Interviewer: A lone tryptophan sits in a loop at this site on NusB, the transcription antitermination protein from Legionellales, with tyrosines nearby.

The target is: MSKPQQTTKKQPMSARRRARAAAVQALYQLELKQHTVDDVYSQCLEYYSAERWDRDYFKVLLYGTIEQLSVLDGIMQSVLDRDIQSLTPVELAVLRVALYELKIRVDVPGPVVINEALELAKSFGTEEGYRYINGVLDALLTSLRPSHK

The starting minibinder is: RRRRRRLRKIFQILFQLFFKEMFFGIDDDVEYIKRIAKLFKNSIFSDDDDDDDDDFSDSDLDSVVGFYFYLRKIFSMKDIFSFLLRLIKIYS

Computed backbone of the complex, before any changes:
């Protein structure tokens, strides 16, 4: 007999949650300055080729964030109390994806965007990083999503 | 110099393995994990000269996979990510 029949109780992450995670990974790799955008895109497709995830949403997040990068960083810098480059590459990547979604993906409710960003931040383990990301996104929610979504 | 760059790449391979495990899952099959680690190593070393690839043998990769299993058994995922991100920054 192989394994006892129980094992996995948790559902796999949703296809969109996986897309957000992959976008964070790709942006993290770009911040290390070792690859082009097209390289990290192709590498992620290869890395997760056997997995069930939303590749189209990943492409939208990655290329959309890069296209808007200077605008998103400018928005972020307006609430940061320090240089944007003092953030860790992972913190920066999580914030960039979340701000892209808040600014551009109006079909995704703002609280959902923030919750998904915080879930990603929890995976990387520092409570200071988690709280910092929460503070930045809370400060920007009203201005990026005024009175509606 | 070269040792620092090599250590950074090792930590990047480990980071990628744990990233895949956390968000996509990883089969516990050792041969599967070795294949995935080799894929990450080829990607991470591809920006450098082929000389770096010559300095990183298959037995080095096996040692990295062994360290992955060790860390996985001893530490929580959060602790591992925090640790690896710090090491990658230090050796940048």
């Amino acid at each position: 007999m192989s394994k006892p029949q129980q094992t996995t109780k948790k559902q796999p992450m949703s296809a969109r949650r996986r897309a957000r995670a992959a976008a964070v990974q790709a942006l993290y790799q770009l911040e290390l300055k070792q690859h082009t955008v097209d390289d990290v895109y192709s590498q992620c497709l290869e890395y997760y080729s056997a997995e069930r995830w939303d590749r189209d949403y990943f492409k939208v997040l990655l290329y959309g964030t890069i296209e808007q990068l200077s605008v998103l960083d400018g928005i972020m810098q307006s609430v940061l109390d320090r240089d944007i480059q003092s953030l860790t590459p992972v913190e920066l990547a999580v914030l960039r994806v979340a701000l892209y979604e808040l600014k551009i993906r109006v079909d995704v409710p703002g609280p959902v965007v923030i919750n998904e960003a915080l879930e990603l931040a929890k995976s990387f383990g520092t409570e200071e990083g988690y709280r910092y990301i929460n503070g930045v996104l809370d400060a920007l929610l009203t201005s990026l999503r005024p009175s509606h979504k | 110099r070269r040792r620092r760059r090599r250590l950074r790449k090792i930590f990047q391979i480990l980071f990628q393995l744990f990233f895949k495990e956390m968000f996509f899952g990883i089969d516990d099959d050792v041969e599967y994990i070795k294949r995935i680690a080799k894929l990450f190593k080829n990607s991470i070393f591809s920006d450098d000269d082929d000389d770096d690839d010559d300095d990183f043998s298959d037995s080095d990769l096996d040692s990295v996979v062994g360290f992955y299993f060790y860390l996985r058994k001893i530490f929580s995922m959060k602790d591992i990510f925090s640790f690896l991100l710090r090491l990658i920054k230090i050796y940048s």

What is our evidence?

Designer: Every structure and outcome here is computed, and none rests on a binding measurement. Each mutant is compared with the parent, the best design so far.

Interviewer: Take L39A+F40R+F81Y+L85D. In the binder's second helix, Leu39 touches target Glu46 and Tyr47, and Phe40 touches Tyr47. In its fifth, Phe81 meets target Phe124, and Leu85 meets Val90. Is binding expected to rise or fall?

Designer: Fall, most likely. Ala39 loses Tyr47, Arg40 hydrogen-bonds to it, and Tyr81 keeps Phe124. Asp85 trades Val90 for a hydrogen bond to target Tyr28. A charge beside that greasy patch may be costly, but four mutations share the blame.

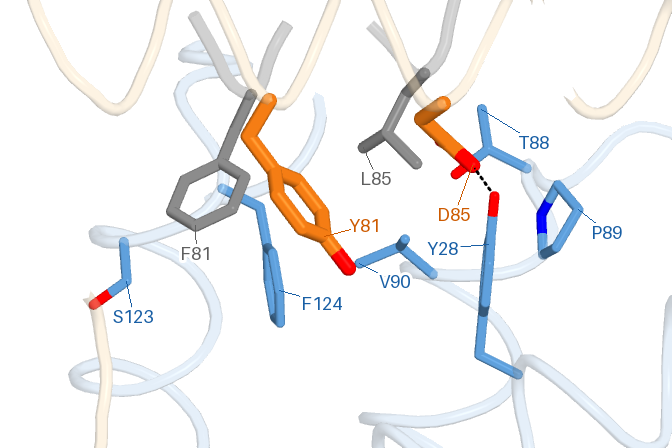
L85D and F81Y near target Tyr28, Val90 and Phe124, with old side chains gray, new ones orange and target residues blue. Throughout, dashed lines are the polar contacts of just the one model drawn; the text goes by what most predictions agree on, which may be fewer bonds.

Interviewer: In the first helix, Gln12 hydrogen-bonds to target Gln34, while Lys20 lies against Tyr48 and pairs with Glu51. Would Q12T+K20F be preferred?

Designer: No, the predictions strongly favor the parent. The mutant has no reliable placement. Phenylalanine cannot form the salt bridge, which may matter, though Gln12 goes too.

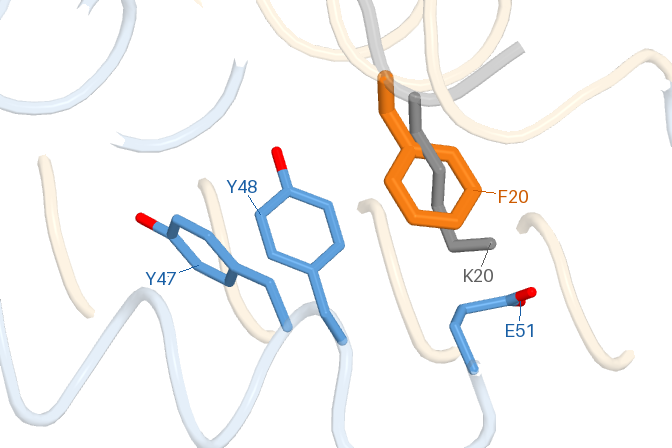
K20F beside target Tyr47, Tyr48 and Glu51.

Interviewer: Is R8F+F40P an improvement? Arg8 only grazes target Gln34, and Phe40 rests on Tyr47.

Designer: No, a large predicted regression, again without a trustworthy pose. Proline lacks the backbone NH a helix needs, so it may distort the second helix.

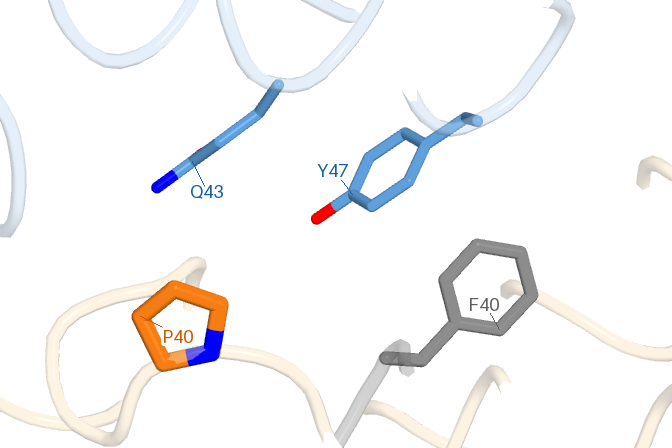
F40P, laid onto the parent's pose, near target Gln43 and Tyr47.

Interviewer: Gln16 brushes target Gln25, Gln29 and Tyr47, and Asn42 has no stable partner. How is predicted binding affected by Q16L+N42K?

Designer: Positively, in the model, so this becomes the parent. Leu16 settles against Gln25, and Lys42 just reaches target Glu46. Leucine may fit more snugly, while lysine complements the acid.

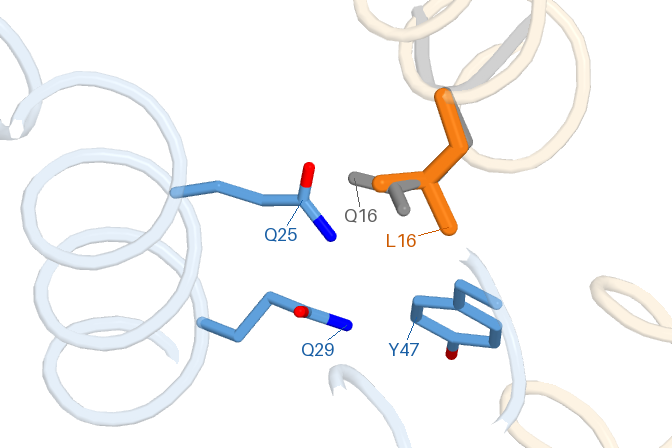
Q16L among target Gln25, Gln29 and Tyr47.

Interviewer: Phe15 lies on target Tyr28, and fifth-helix Lys78 on Gly125. Would F15L+K78M be expected to raise or lower binding?

Designer: It is predicted to lower it. Leu15 keeps Tyr28, and Met78 adds target Lys122 to Gly125, so the contacts don't explain the loss.

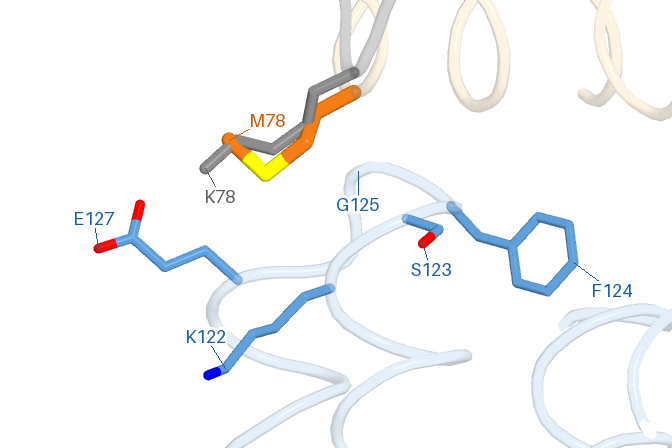
K78M near target Lys122 and Gly125.

Interviewer: Phe23 nestles among target Met13, Ala21, Leu120, Ser123 and Phe124, with a backbone hydrogen bond to Arg18. Leu39 still touches Glu46 and Tyr47. Would F23Y+L39N be preferred?

Designer: No, the parent is predicted to bind far better. Tyr23 hydrogen-bonds to Ser123 but loses Phe124. Asn39 gains a backbone hydrogen bond with Tyr47 but loses Glu46. The new bonds may not repay burying polar groups.

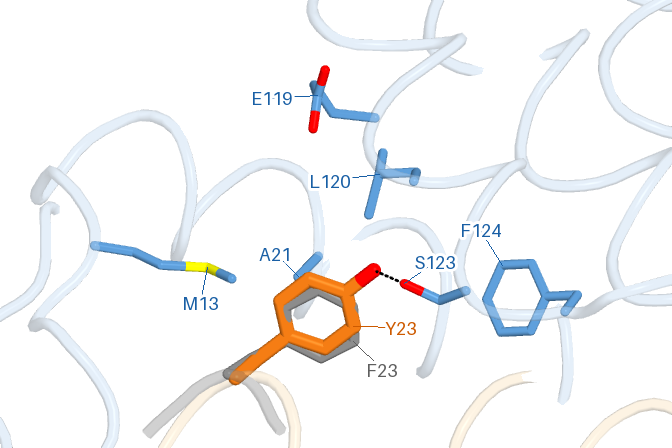
F23Y among target Met13, Ala21, Leu120, Ser123 and Phe124.

Interviewer: Phe24 sits against the target's tryptophan, Trp53, plus Arg18, Tyr48 and Glu51. Ser43 hydrogen-bonds to target Gln43 and Tyr47. Is F24H+S43N an improvement?

Designer: No, a steep computed regression. His24 loses Trp53, and Asn43 leaves Tyr47 while adding backbone hydrogen bonds with target Lys33 and His35. The smaller, more polar histidine probably fills the aromatic pocket poorly.

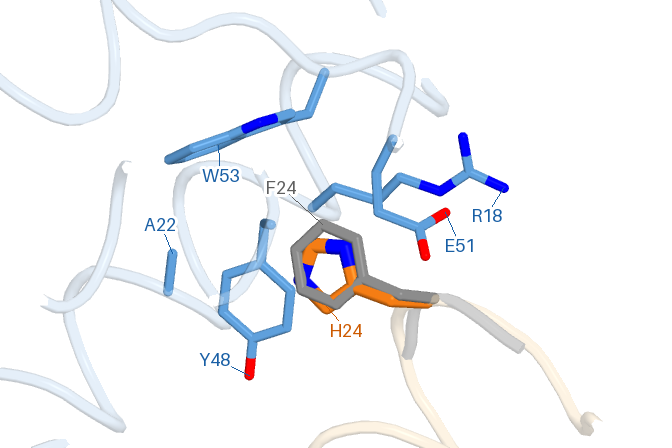
F24H near target Arg18, Tyr48, Glu51 and Trp53.

Interviewer: How does F23Y+K78P affect modelled binding? Phe23 is in its pocket by target Leu120, and Lys78 on Gly125.

Designer: Negatively, by prediction. Tyr23 again gains the Ser123 hydrogen bond and loses Phe124, while Pro78 only skims the target. Two setbacks suggest the hydroxyl is unwelcome, though neither isolates it.

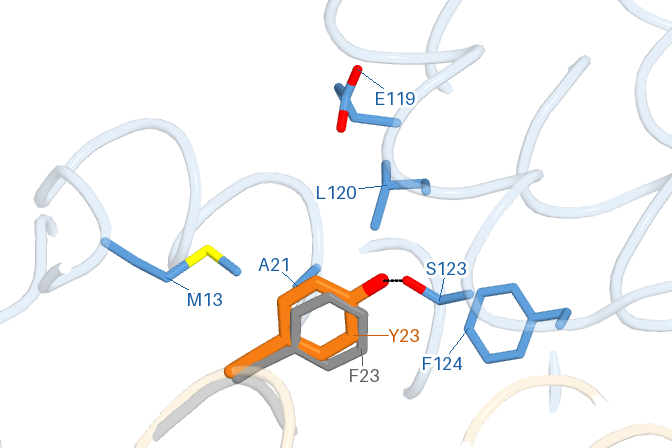
F23Y near target Leu120, Ser123 and Phe124.

Interviewer: F24Y+D27E changes the ring beside target Trp53 and a binder loop residue with no lasting contact. Does predicted binding go up or down?

Designer: Sharply down, most likely. Tyr24 keeps all four neighbors and hydrogen-bonds to the backbone of target Arg18, while Glu27 stays free. Binder Ser43 and Lys78 lose some packing. Perhaps this pocket dislikes polar rings, but its contacts don't show why.

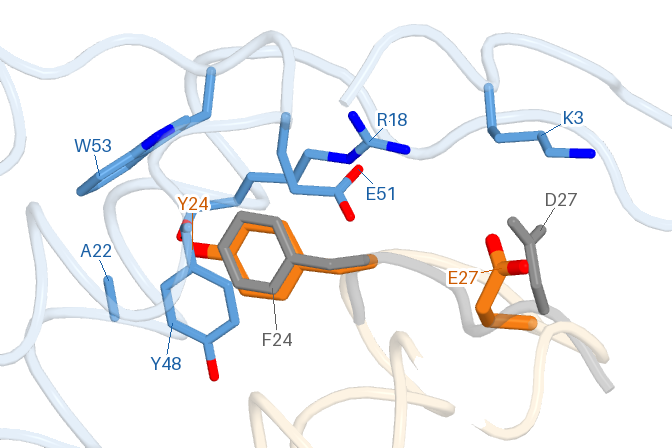
F24Y and D27E with target Lys3, Arg18, Tyr48, Glu51 and Trp53.

Interviewer: Lys20 touches target Tyr48 and Glu51, and Phe40 touches Tyr47. Would K20R+F40A be preferred?

Designer: Yes, it is predicted to bind better and becomes the parent. Arg20 keeps both partners, packs against Tyr47 and hydrogen-bonds to its backbone. Ala40 still touches Tyr47, and binder Leu16 and Ile36 now join it, although Ser43 loses its hydrogen bonds. Arginine's broad charged tip plausibly helps, and alanine may make room.

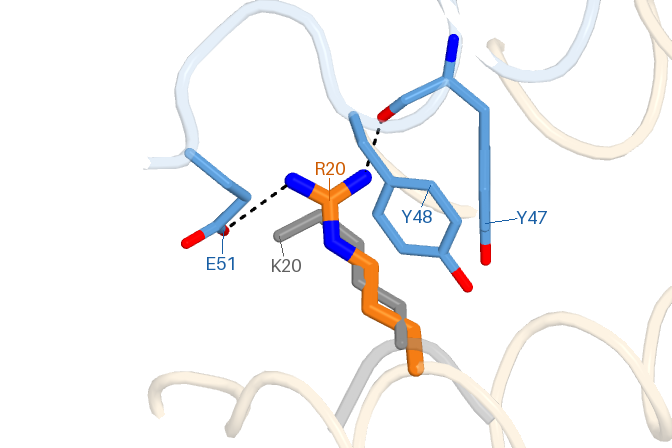
K20R beside target Tyr47, Tyr48 and Glu51.

Interviewer: Is F19N+L39F+D48E+K78T an improvement? Phe19 covers target Ala21, Val24, Gln25 and Phe124. Leu39 touches Glu46 and Tyr47, loop residue Asp48 has no steady partner, and Lys78 now grazes the stretch from Lys122 to Gly125.

Designer: No, a large predicted regression. Asn19 swaps that packing for hydrogen bonds to target Gln25 and Tyr48. Phe39 keeps its neighbors, Glu48 stays free, and Thr78 touches Ser123 and Gly125. Uncovering the hydrophobic patch is my main suspect.

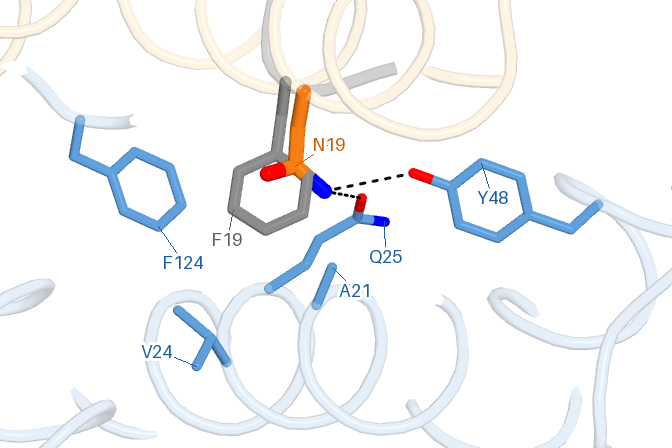
F19N among target Ala21, Val24, Gln25, Tyr48 and Phe124.

Interviewer: What about F19W+S43I+S46A+F81I? Phe19 covers that same patch, and Ser43 brushes target Gln29, His35 and Gln43. Ser46 hydrogen-bonds to Gln43, and Phe81 touches Ser123 and Phe124.

Designer: The predicted effect is positive, so all four carry forward. Trp19 keeps Val24, Gln25 and Phe124 and hydrogen-bonds to Ala21's backbone. Ile43 packs against Gln43 and Tyr47, Ala46 scarcely touches Gln43, and Ile81 keeps Phe124. Binder Ser82 gains a bond to Phe124's backbone. Tryptophan may help by adding a hydrogen bond while still covering the patch, though the credit is shared.

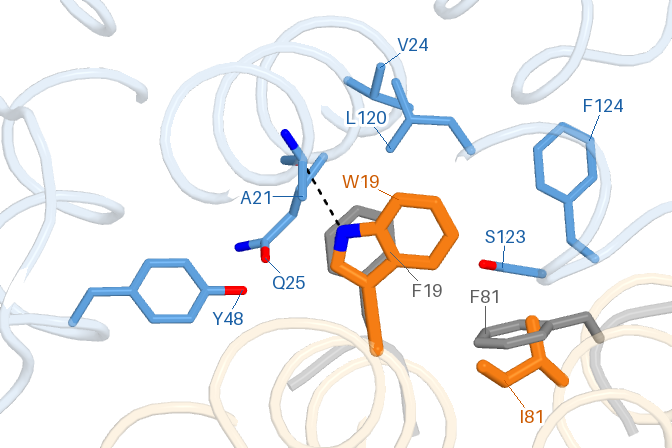
F19W and F81I near target Ala21, Val24, Gln25 and Phe124.

Interviewer: Leu16 touches target Gln25 and Tyr47, and Arg20 touches Tyr47, Tyr48 and Glu51. Arg35 has no steady partner, and Ile81 meets Phe124. Would L16V+R20L+R35Y+I81L be expected to raise or lower binding?

Designer: It is predicted to lower it greatly, and no dependable pose emerges. Both mutants lacking a positive charge at binder position 20 share that fate, which points toward the Glu51 salt bridge without proving it.

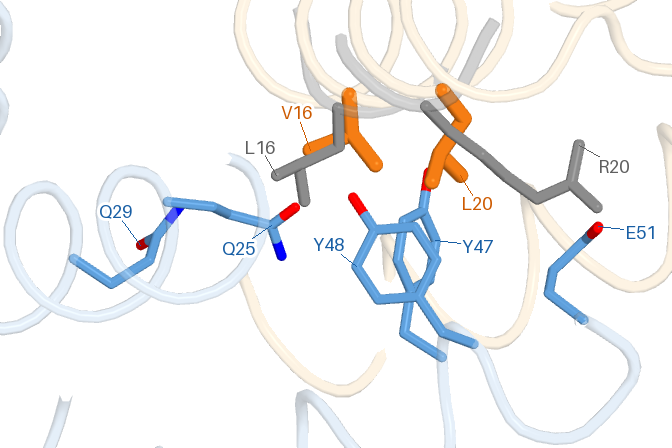
R20L and L16V, laid onto the parent's pose, near target Gln25, Tyr47, Tyr48 and Glu51.

Interviewer: Would L16Q+D27N+D47P+K78L be preferred? Leu16 has those same neighbors, and Asp27 has none. Binder loop residue Asp47 touches target Lys33 and hydrogen-bonds to His35, while Lys78 now touches Lys122 and Ser123.

Designer: No, the parent is predicted to bind far better. Gln16 hydrogen-bonds to Gln25 and keeps a backbone bond with Tyr47, but stops packing against it. Asn27 stays free, Pro47 keeps only His35 packing, and Leu78 only Ser123. This fits a preference for leucine at 16, with other causes possible.

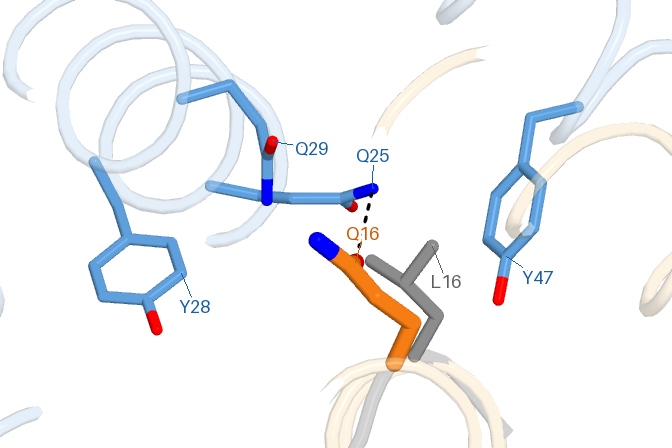
L16Q among target Gln25, Tyr28, Gln29 and Tyr47.

Interviewer: Is F24H+D28E+I81E+S82A an improvement? Phe24 lies against target Trp53, with a backbone bond to Arg18. Asp28 has no steady contact, Ile81 touches Phe124, and Ser82 bonds to Phe124's backbone.

Designer: No, a large modelled regression. His24 again loses Trp53, along with the Arg18 bond. Glu28 stays free, Glu81 puts a charge against Phe124, and Ala82 lets go. Both aromatic patches are probably served less well.

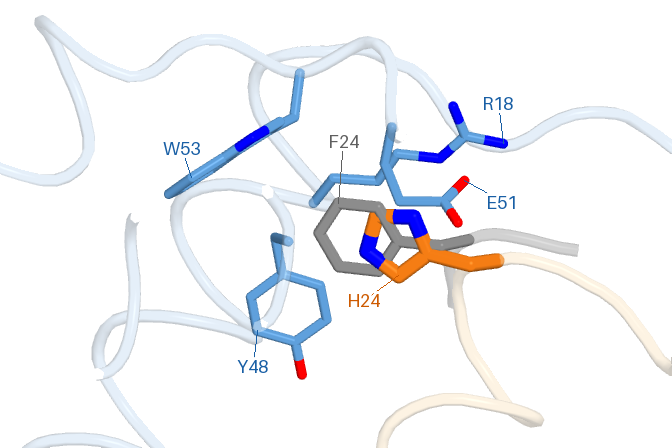
F24H beside target Arg18, Tyr48, Glu51 and Trp53.

Interviewer: Binder Asp47 touches target Lys33 and His35, while fourth-helix Tyr70 has no stable contact. How does D47G+Y70L affect computed binding?

Designer: Hardly at all, by prediction, so the parent stays. Neither new residue holds on to the target, suggesting that those loop contacts contribute little.

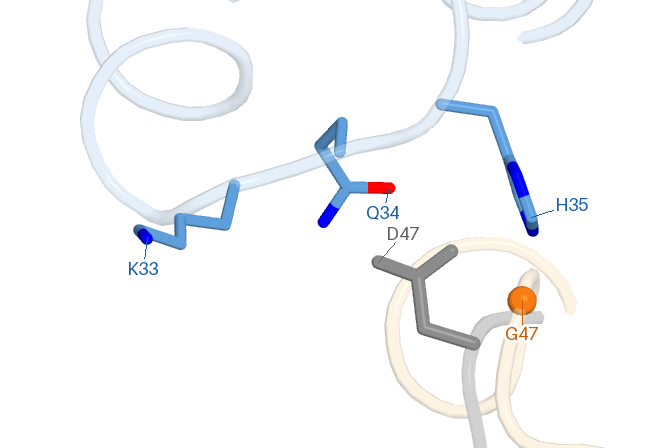
D47G near target Lys33, Gln34 and His35.

Interviewer: Which design comes out best overall?

Designer: The one carrying Q16L+N42K, K20R+F40A and F19W+S43I+S46A+F81I. Its modelled interface is confident, and it is predicted to bind far better than the start.

Its sequence is: RRRRRRLRKIFQILFLLFWREMFFGIDDDVEYIKRIAKLAKKIIFADDDDDDDDDFSDSDLDSVVGFYFYLRKIFSMKDIISFLLRLIKIYS

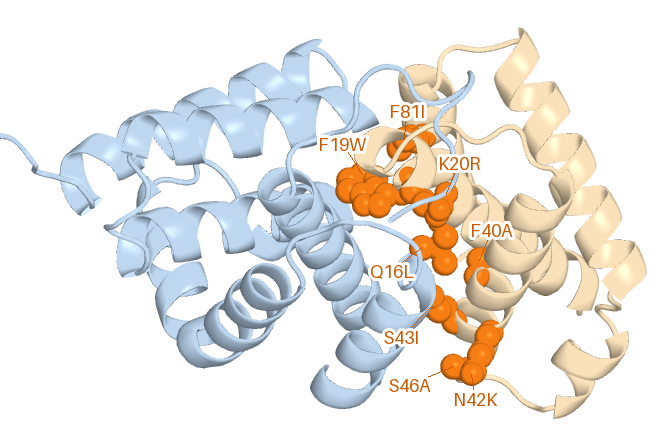
The final complex, with the target pale blue, the binder pale orange and side chains that differ from the start as orange spheres.

Interviewer: So what does this target want from a binder?

Designer: The predictions favor a largely hydrophobic first helix carrying the interface: Phe15 on target Tyr28, Leu16 on Gln25 and Tyr47, Trp19 over Val24 and Phe124, Phe23 by Leu120, and Phe24 against Trp53. Position 20 favors a positive charge for target Glu51, with arginine in the best design.

In support, they favor binder Ile36, Leu39 and Ile43 around target Tyr47, a small residue at 40, Lys42 beside Glu46, and nonpolar residues at 81 and 85 by Phe124 and Val90.

They disfavor polar rings at binder positions 23 and 24, acids at 81 and 85, proline in the contacting helices, and trading hydrophobic packing for hydrogen bonds. Since every mutant combines mutations, each single-position preference remains an inference.